# Mutating a helical minibinder against ribosomal protein bS16

The target was bS16, a protein of the small ribosomal subunit, from Actinomycetota. Its binding site combined a helix, neighboring strands and lysine-rich loop, placing hydrophobic side chains among positive charges.

Target sequence: MAVRLRLTRVGKKKQPTYRIVAADQRSPRDGRFIEIIGTYNPRAEPSAIKVNNTAAVKWLSQGAQPSERVRKLLELSGAWAAHTTGADAPEVFQVPEPEAAPEPTSEPVSAVASGSDA

Starting binder, 66 residues: NIFERIFRRLLFADINVMYKFDYEIEELEERGEYREAERKRREKEEVERIFDRLFEILEEAYRASQ

Modelled complex:
């Protein structure tokens, strides 16, 4: 019943990124989470954020409590207004907006892509 | 519209600054410099309060513009 929406830090200390997660209040701060509802990558140029508004509104409707920063992120994304007033919001909020995905030459990604490409 | 642009920039600045504090604190702790890490934590808390005040001021300005 008591779910929190909070930011967690992931990745190496030299390459930290953030996830917005839904987690049980009883879980430790850095413990298990139930669902990832967004990401924030401060190292991207420009800094990138992605929020699954559909998932966020679902959790909010079930009584999930966002941390202060997550609430502000949801205000930015439109999920907070959708939850509180019924306003329209995109299913996914993203900054920068996605461009056309590059098409891969082949499908399988089982091959190891080593080197400087990330 | 102008208030939304300011809000977005302020929020990203808040998150970016906190990330830099967290990164620096973790580096200090890895090196065993716990006194320096604690001083950095206190600095982080002061900056957090500044951002909280800035968001309050922005909200007041937005409400006054309605």

All structures and outcomes here came from computational prediction, and none was measured experimentally.

The binder's first helix made most of the starting contacts. Its F7, R8, L11, F12 and I15 covered a patch formed by target Y40, I49, K72, L73, E75 and L76. Further along, binder Y19, Y23, E26 and E30 met the region around target R9, K13, K14 and P16. Binder D14 and, from the second helix, E48 formed salt bridges with target R69.

Each step mutated the reference, the best design up to that point, and was compared with it.

## Step 1: F12W

F12W ranked lower than the starting design. Binder F12 had rested against target I49, and the variant could not be placed with confidence. The larger indole may have been too bulky there.

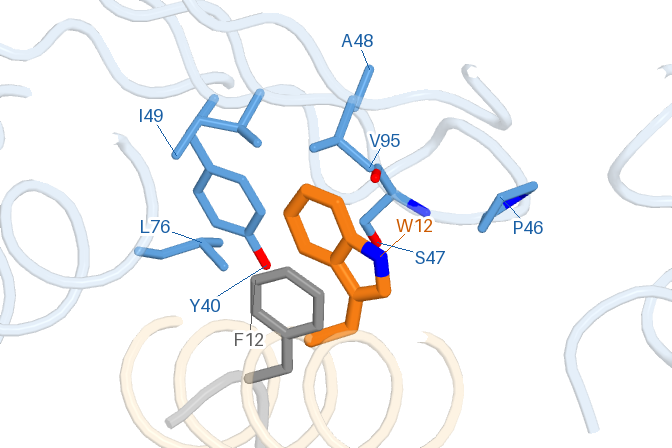
F12W, with the old side chain gray, the new one orange and target residues, including Y40, I49 and L76, blue. In every panel, a dashed line is a polar contact in that particular model; a bond that most other predictions lack is treated as absent in the text.

## Step 2: R8W

Predicted binding was weaker with R8W. Binder R8 had lain against target L76, and no reliable arrangement emerged for tryptophan. A rigid ring may have fitted less well than the flexible arginine.

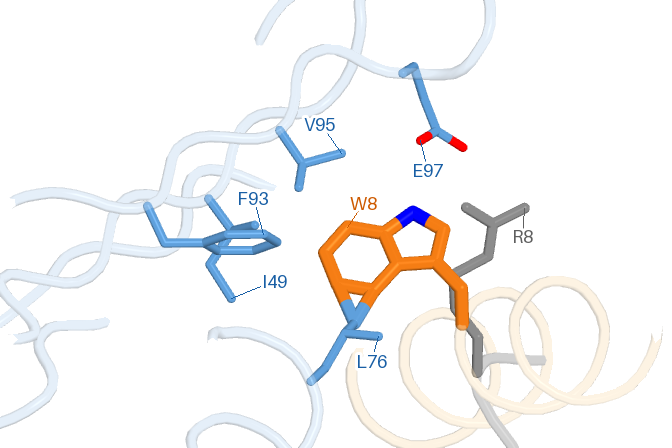
R8W near target L76, F93, V95 and E97.

## Step 3: F12L + I15V + E30Y

The calculation disfavored F12L + I15V + E30Y. Two mutations shrank side chains touching target I49, Y40 and L73, and the third removed the charge paired with target K13. The new geometry was uncertain, and no single mutation could be blamed.

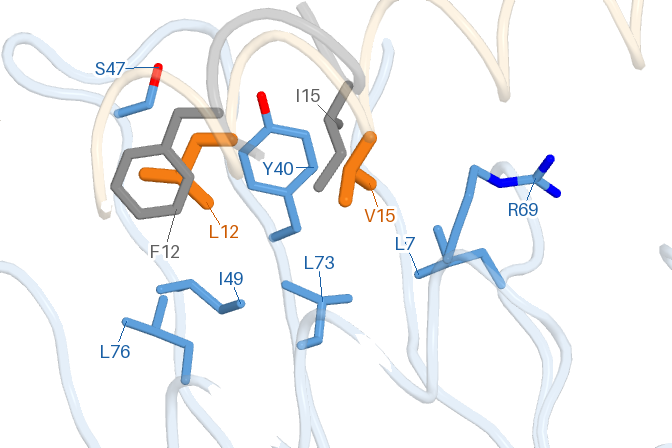
F12L and I15V among target Y40, I49 and L73.

## Step 4: I15T + Y19F + D52P

I15T + Y19F + D52P ranked far lower. Threonine brought polarity to a position facing target Y40 and L73, phenylalanine dropped the hydroxyl from a ring beside target P16, Y18 and P42, and proline risked disrupting the binder's second helix. Any of these might explain why no dependable complex emerged.

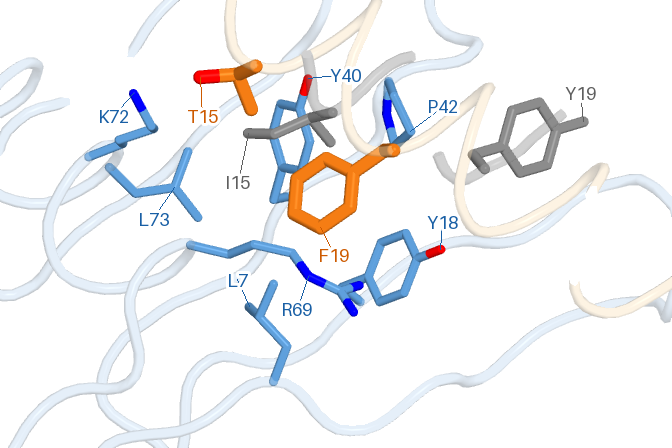
I15T and Y19F with target Y18, Y40, P42 and L73.

## Step 5: L11E

L11E was predicted to bind much more weakly. Binder L11 had nestled among target K72, L73 and L76, whereas the variant had no trustworthy placement. Burying a carboxylate against two leucines probably cost more than the nearby lysine could repay.

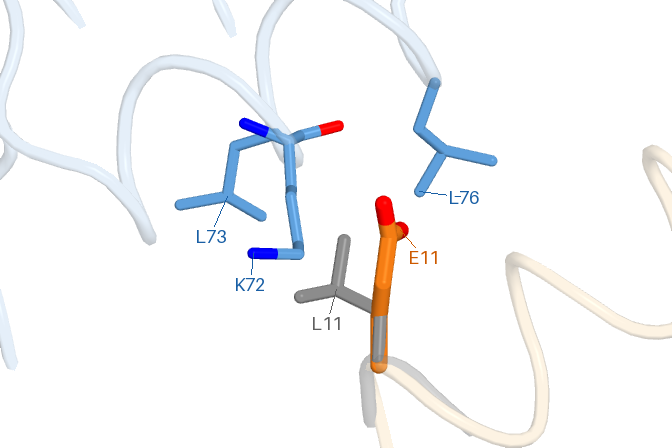
The L11E variant laid onto the earlier design's pose, with target K72, L73 and L76.

## Step 6: D14Y

D14Y was expected to hurt binding. It removed the carboxylate that bridged to target R69 and left the binder's position in doubt, suggesting that an aromatic ring could not replace this charge pair.

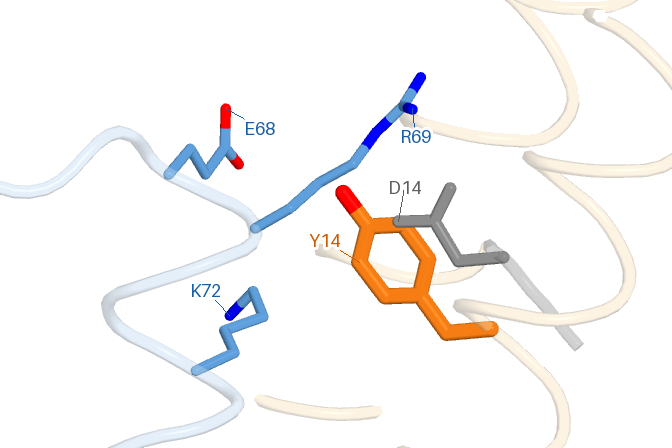
D14Y beside target E68, R69 and K72.

## Step 7: F12Y

With F12Y, the design ranked lower. The original contact with target I49 had no dependable counterpart in the variant. The added hydroxyl may have lacked room or a hydrogen-bonding partner.

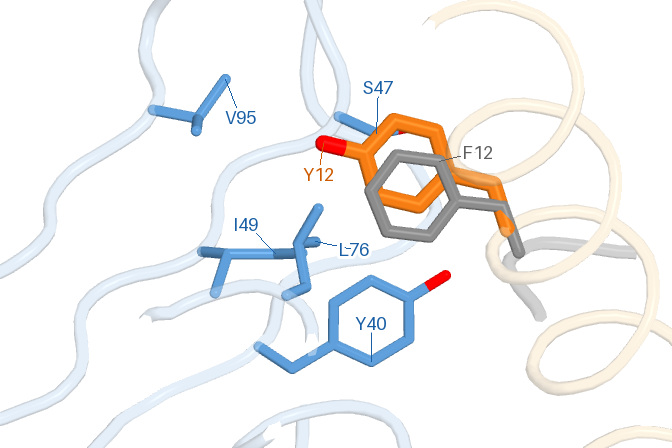
F12Y near target Y40, S47 and I49.

## Step 8: F7Y + F12Y + Y19L

F7Y + F12Y + Y19L weakened predicted binding. Binder F7 had touched target K72, E75 and L76, and binder Y19 had met target P16, Y18 and P42. The new contacts were unclear. F12Y had already been disfavored alone, so the other two mutations could not be judged.

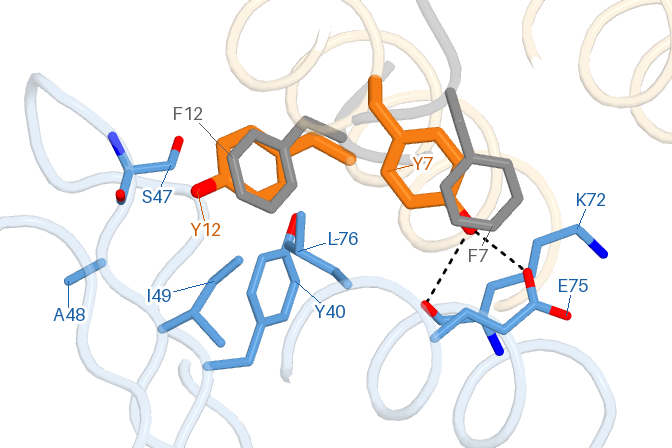
F7Y and F12Y with target I49, K72, E75 and L76.

## Step 9: Y23W

Y23W left the ranking essentially unchanged and was not kept. Binder Y23 had touched target K13 and K14, while tryptophan reached only K13. Elsewhere, binder I15 gained a contact with target Y18, perhaps offsetting the loss.

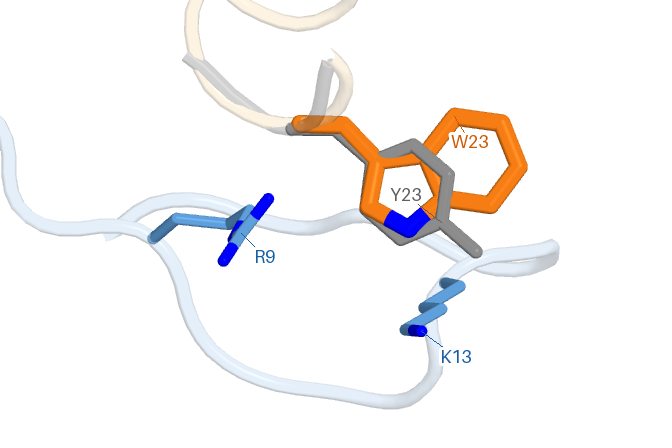
Y23W near target R9 and K13, with the old binder laid onto the new pose.

## Step 10: E26D

E26D ranked about level with the reference. The shorter acid kept the salt bridge to target R9 and added a hydrogen bond to the backbone of target K14. Binder D22 gained contacts with target P16 and Y18, and binder Y19 with target R43, but binder E30 lost its salt bridge to target K13. These changes may have cancelled out, and the starting design remained the reference.

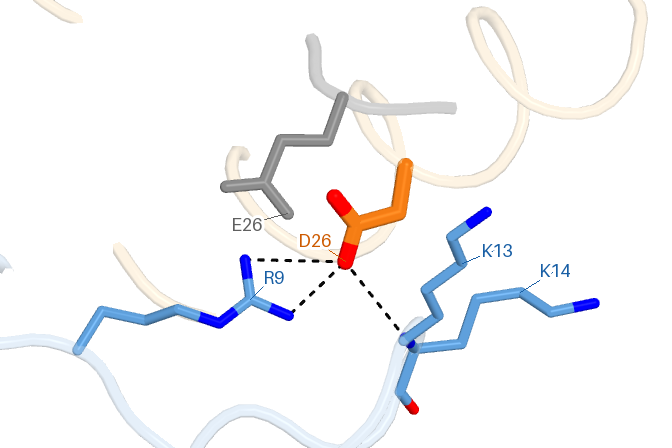
E26D with target R9, K13 and K14.

## Step 11: E48Q

E48Q was favored by the calculation and became the reference. On the binder's second helix, a salt bridge to target R69 gave way to a hydrogen bond. Binder I15 gained a contact with target L7, and binder D52 no longer sat close to the like-charged target E68. The neutral amide may have eased repulsion while still holding the arginine.

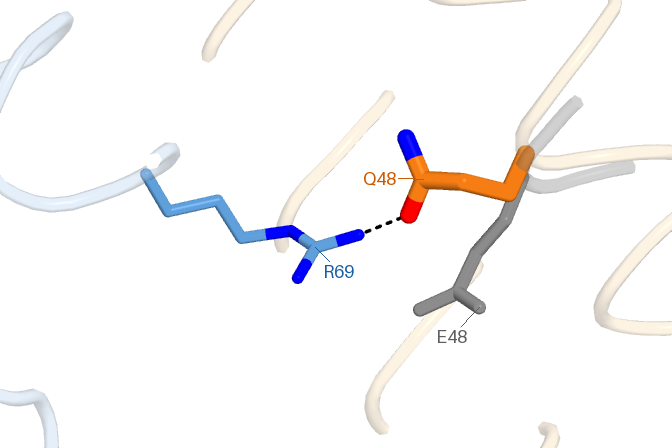
E48Q beside target R69.

## Step 12: F12W

F12W, now added to the E48Q design, ranked far lower. In this reference, binder F12 sat among target Y40, S47 and I49, and tryptophan again gave no convincing complex. Together with F12Y, this suggested a space closely fitted to phenylalanine.

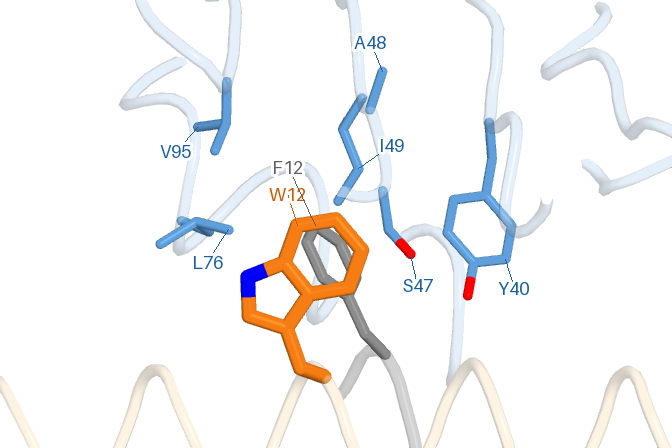
F12W among target Y40, S47, I49 and V95.

## Step 13: L11F

Predicted binding was much weaker with L11F. Binder L11 had contacted target K72 and L73, and the variant's placement was unreliable. Since both a charged and an aromatic replacement fared badly, this position probably depended on shape as well as hydrophobicity.

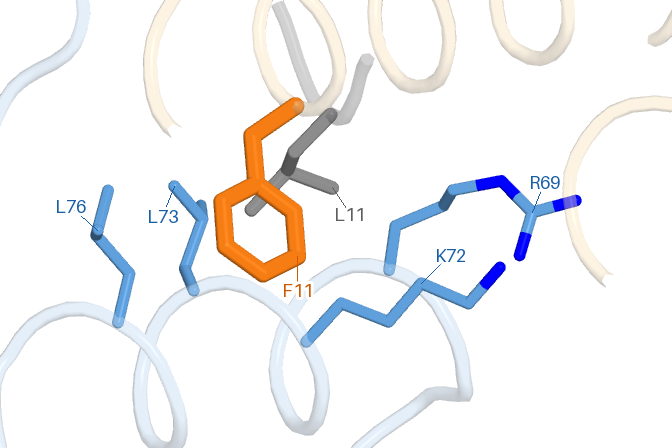
L11F near target R69, K72, L73 and L76.

## Step 14: E4R + I15L + M18Q

E4R + I15L + M18Q was predicted to bind more tightly, and all three mutations joined E48Q in the reference. Binder E4 had lacked a consistent partner, whereas arginine touched target L76 and hydrogen-bonded to its backbone. Binder L15 kept target Y40 but lost isoleucine's contacts with target L7, R69 and L73. Binder Q18 only grazed target R69, against which methionine had rested.

Elsewhere, binder L11 regained target L76, binder F12 traded target Y40 and S47 for V95, binder N16 gained a backbone hydrogen bond with target Y40, and binder Y23 left target K13. These mixed changes did not clearly explain the gain or single out a mutation.

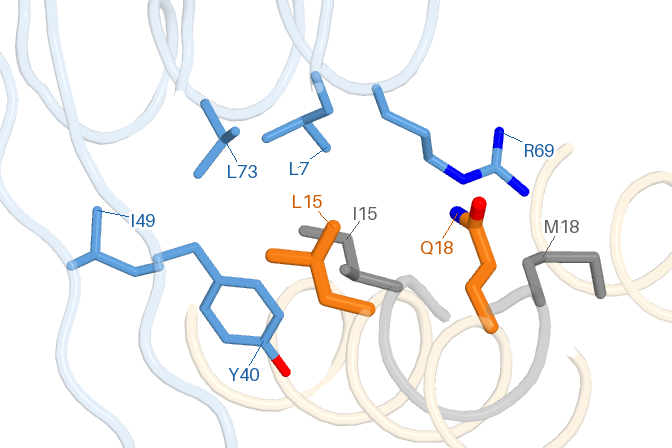
I15L and M18Q with target L7, Y40, R69 and L73.

## Step 15: E26D

On this reference, E26D ranked far higher and was carried forward. Aspartate again paired with target R9 and hydrogen-bonded to the backbone of target K14, and now also lay against that lysine. Binder E27, D22 and L15 gained contacts with target K14, P16 and R69, respectively. Binder R4 lost its hold on target L76, and binder D52 lost a salt bridge to target R69.

The shorter side chain may have drawn the helix closer to the target's loop. Because the same mutation had been neutral in step 10, its benefit apparently depended on one or more of the mutations adopted since.

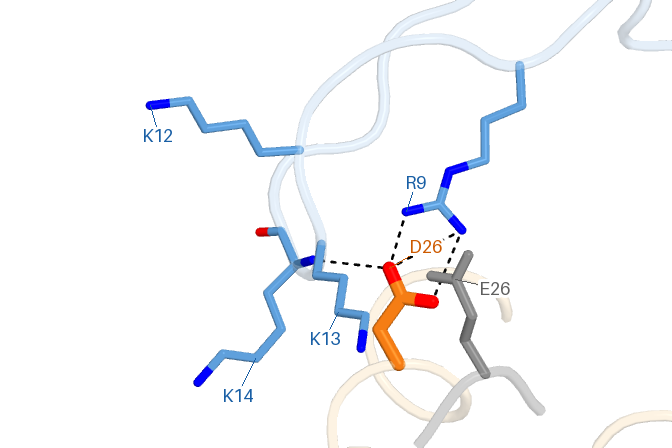
E26D with target R9, K12, K13 and K14.

## Step 16: F7I

F7I was disfavored by the calculation and was not kept. Binder F7 had spanned target K72, E75 and L76, while isoleucine made no lasting contact, probably for lack of reach. Binder D14 and Q48 gained contacts with target R69, but binder L15 lost its own, and binder R8 left target V95.

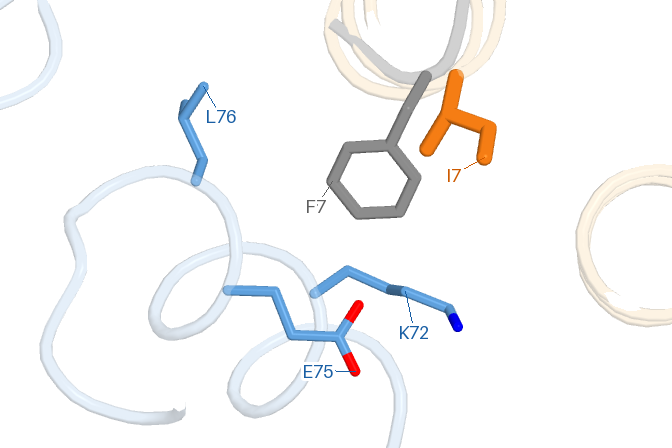
F7I beside target K72, E75 and L76.

## The final design

The best design came from step 15 and carried E4R + I15L + M18Q + E26D + E48Q. It ranked far higher than the start, and its interface was predicted with confidence.

Final sequence: NIFRRIFRRLLFADLNVQYKFDYEIDELEERGEYREAERKRREKEEVQRIFDRLFEILEEAYRASQ

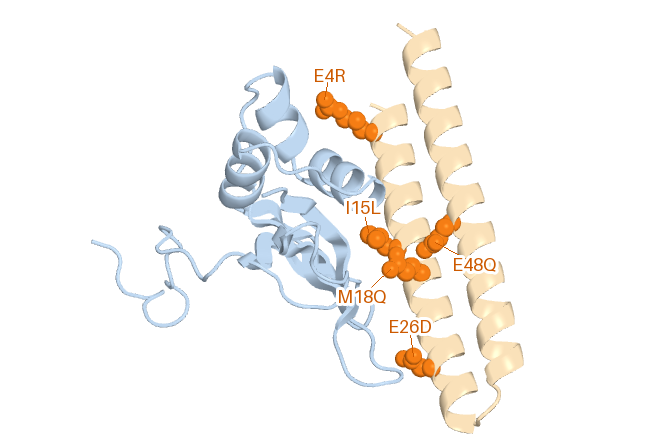
The final complex, with the target pale blue, the binder pale orange and side chains that differ from the start as orange spheres.

## What this target wanted from a binder

The predictions favored a helix with a closely fitted hydrophobic face. Binder F7 and L11 lay against the target helix around K72 and L76, binder F12 against target I49 and V95, and binder L15 against target Y40 and R69. The preferred side chains were phenylalanine at 7 and 12 and leucine at 11, with arginine favored over tryptophan at 8. Binder L15 and Y19, the latter beside target P16 and P42, also carried the interface, but neither position was varied alone.

Around that face, the predictions favored acidic or polar partners for the target's basic residues. Binder D14 paired with target R69, a short acid at binder position 26 linked target R9 to the K14 backbone, and binder E30 paired with target K14. More negative charge was not always preferred, since glutamine outranked glutamate at binder position 48.

The changes to avoid, by these predictions, were enlarging binder F12, putting an acid or a ring at 11, replacing the ring at 7 with a shorter side chain, and trading the acid at 14 for an aromatic. Aspartate at 26 was favored only in the later background, so a neutral mutation could be worth retrying once the rest of the binder had changed.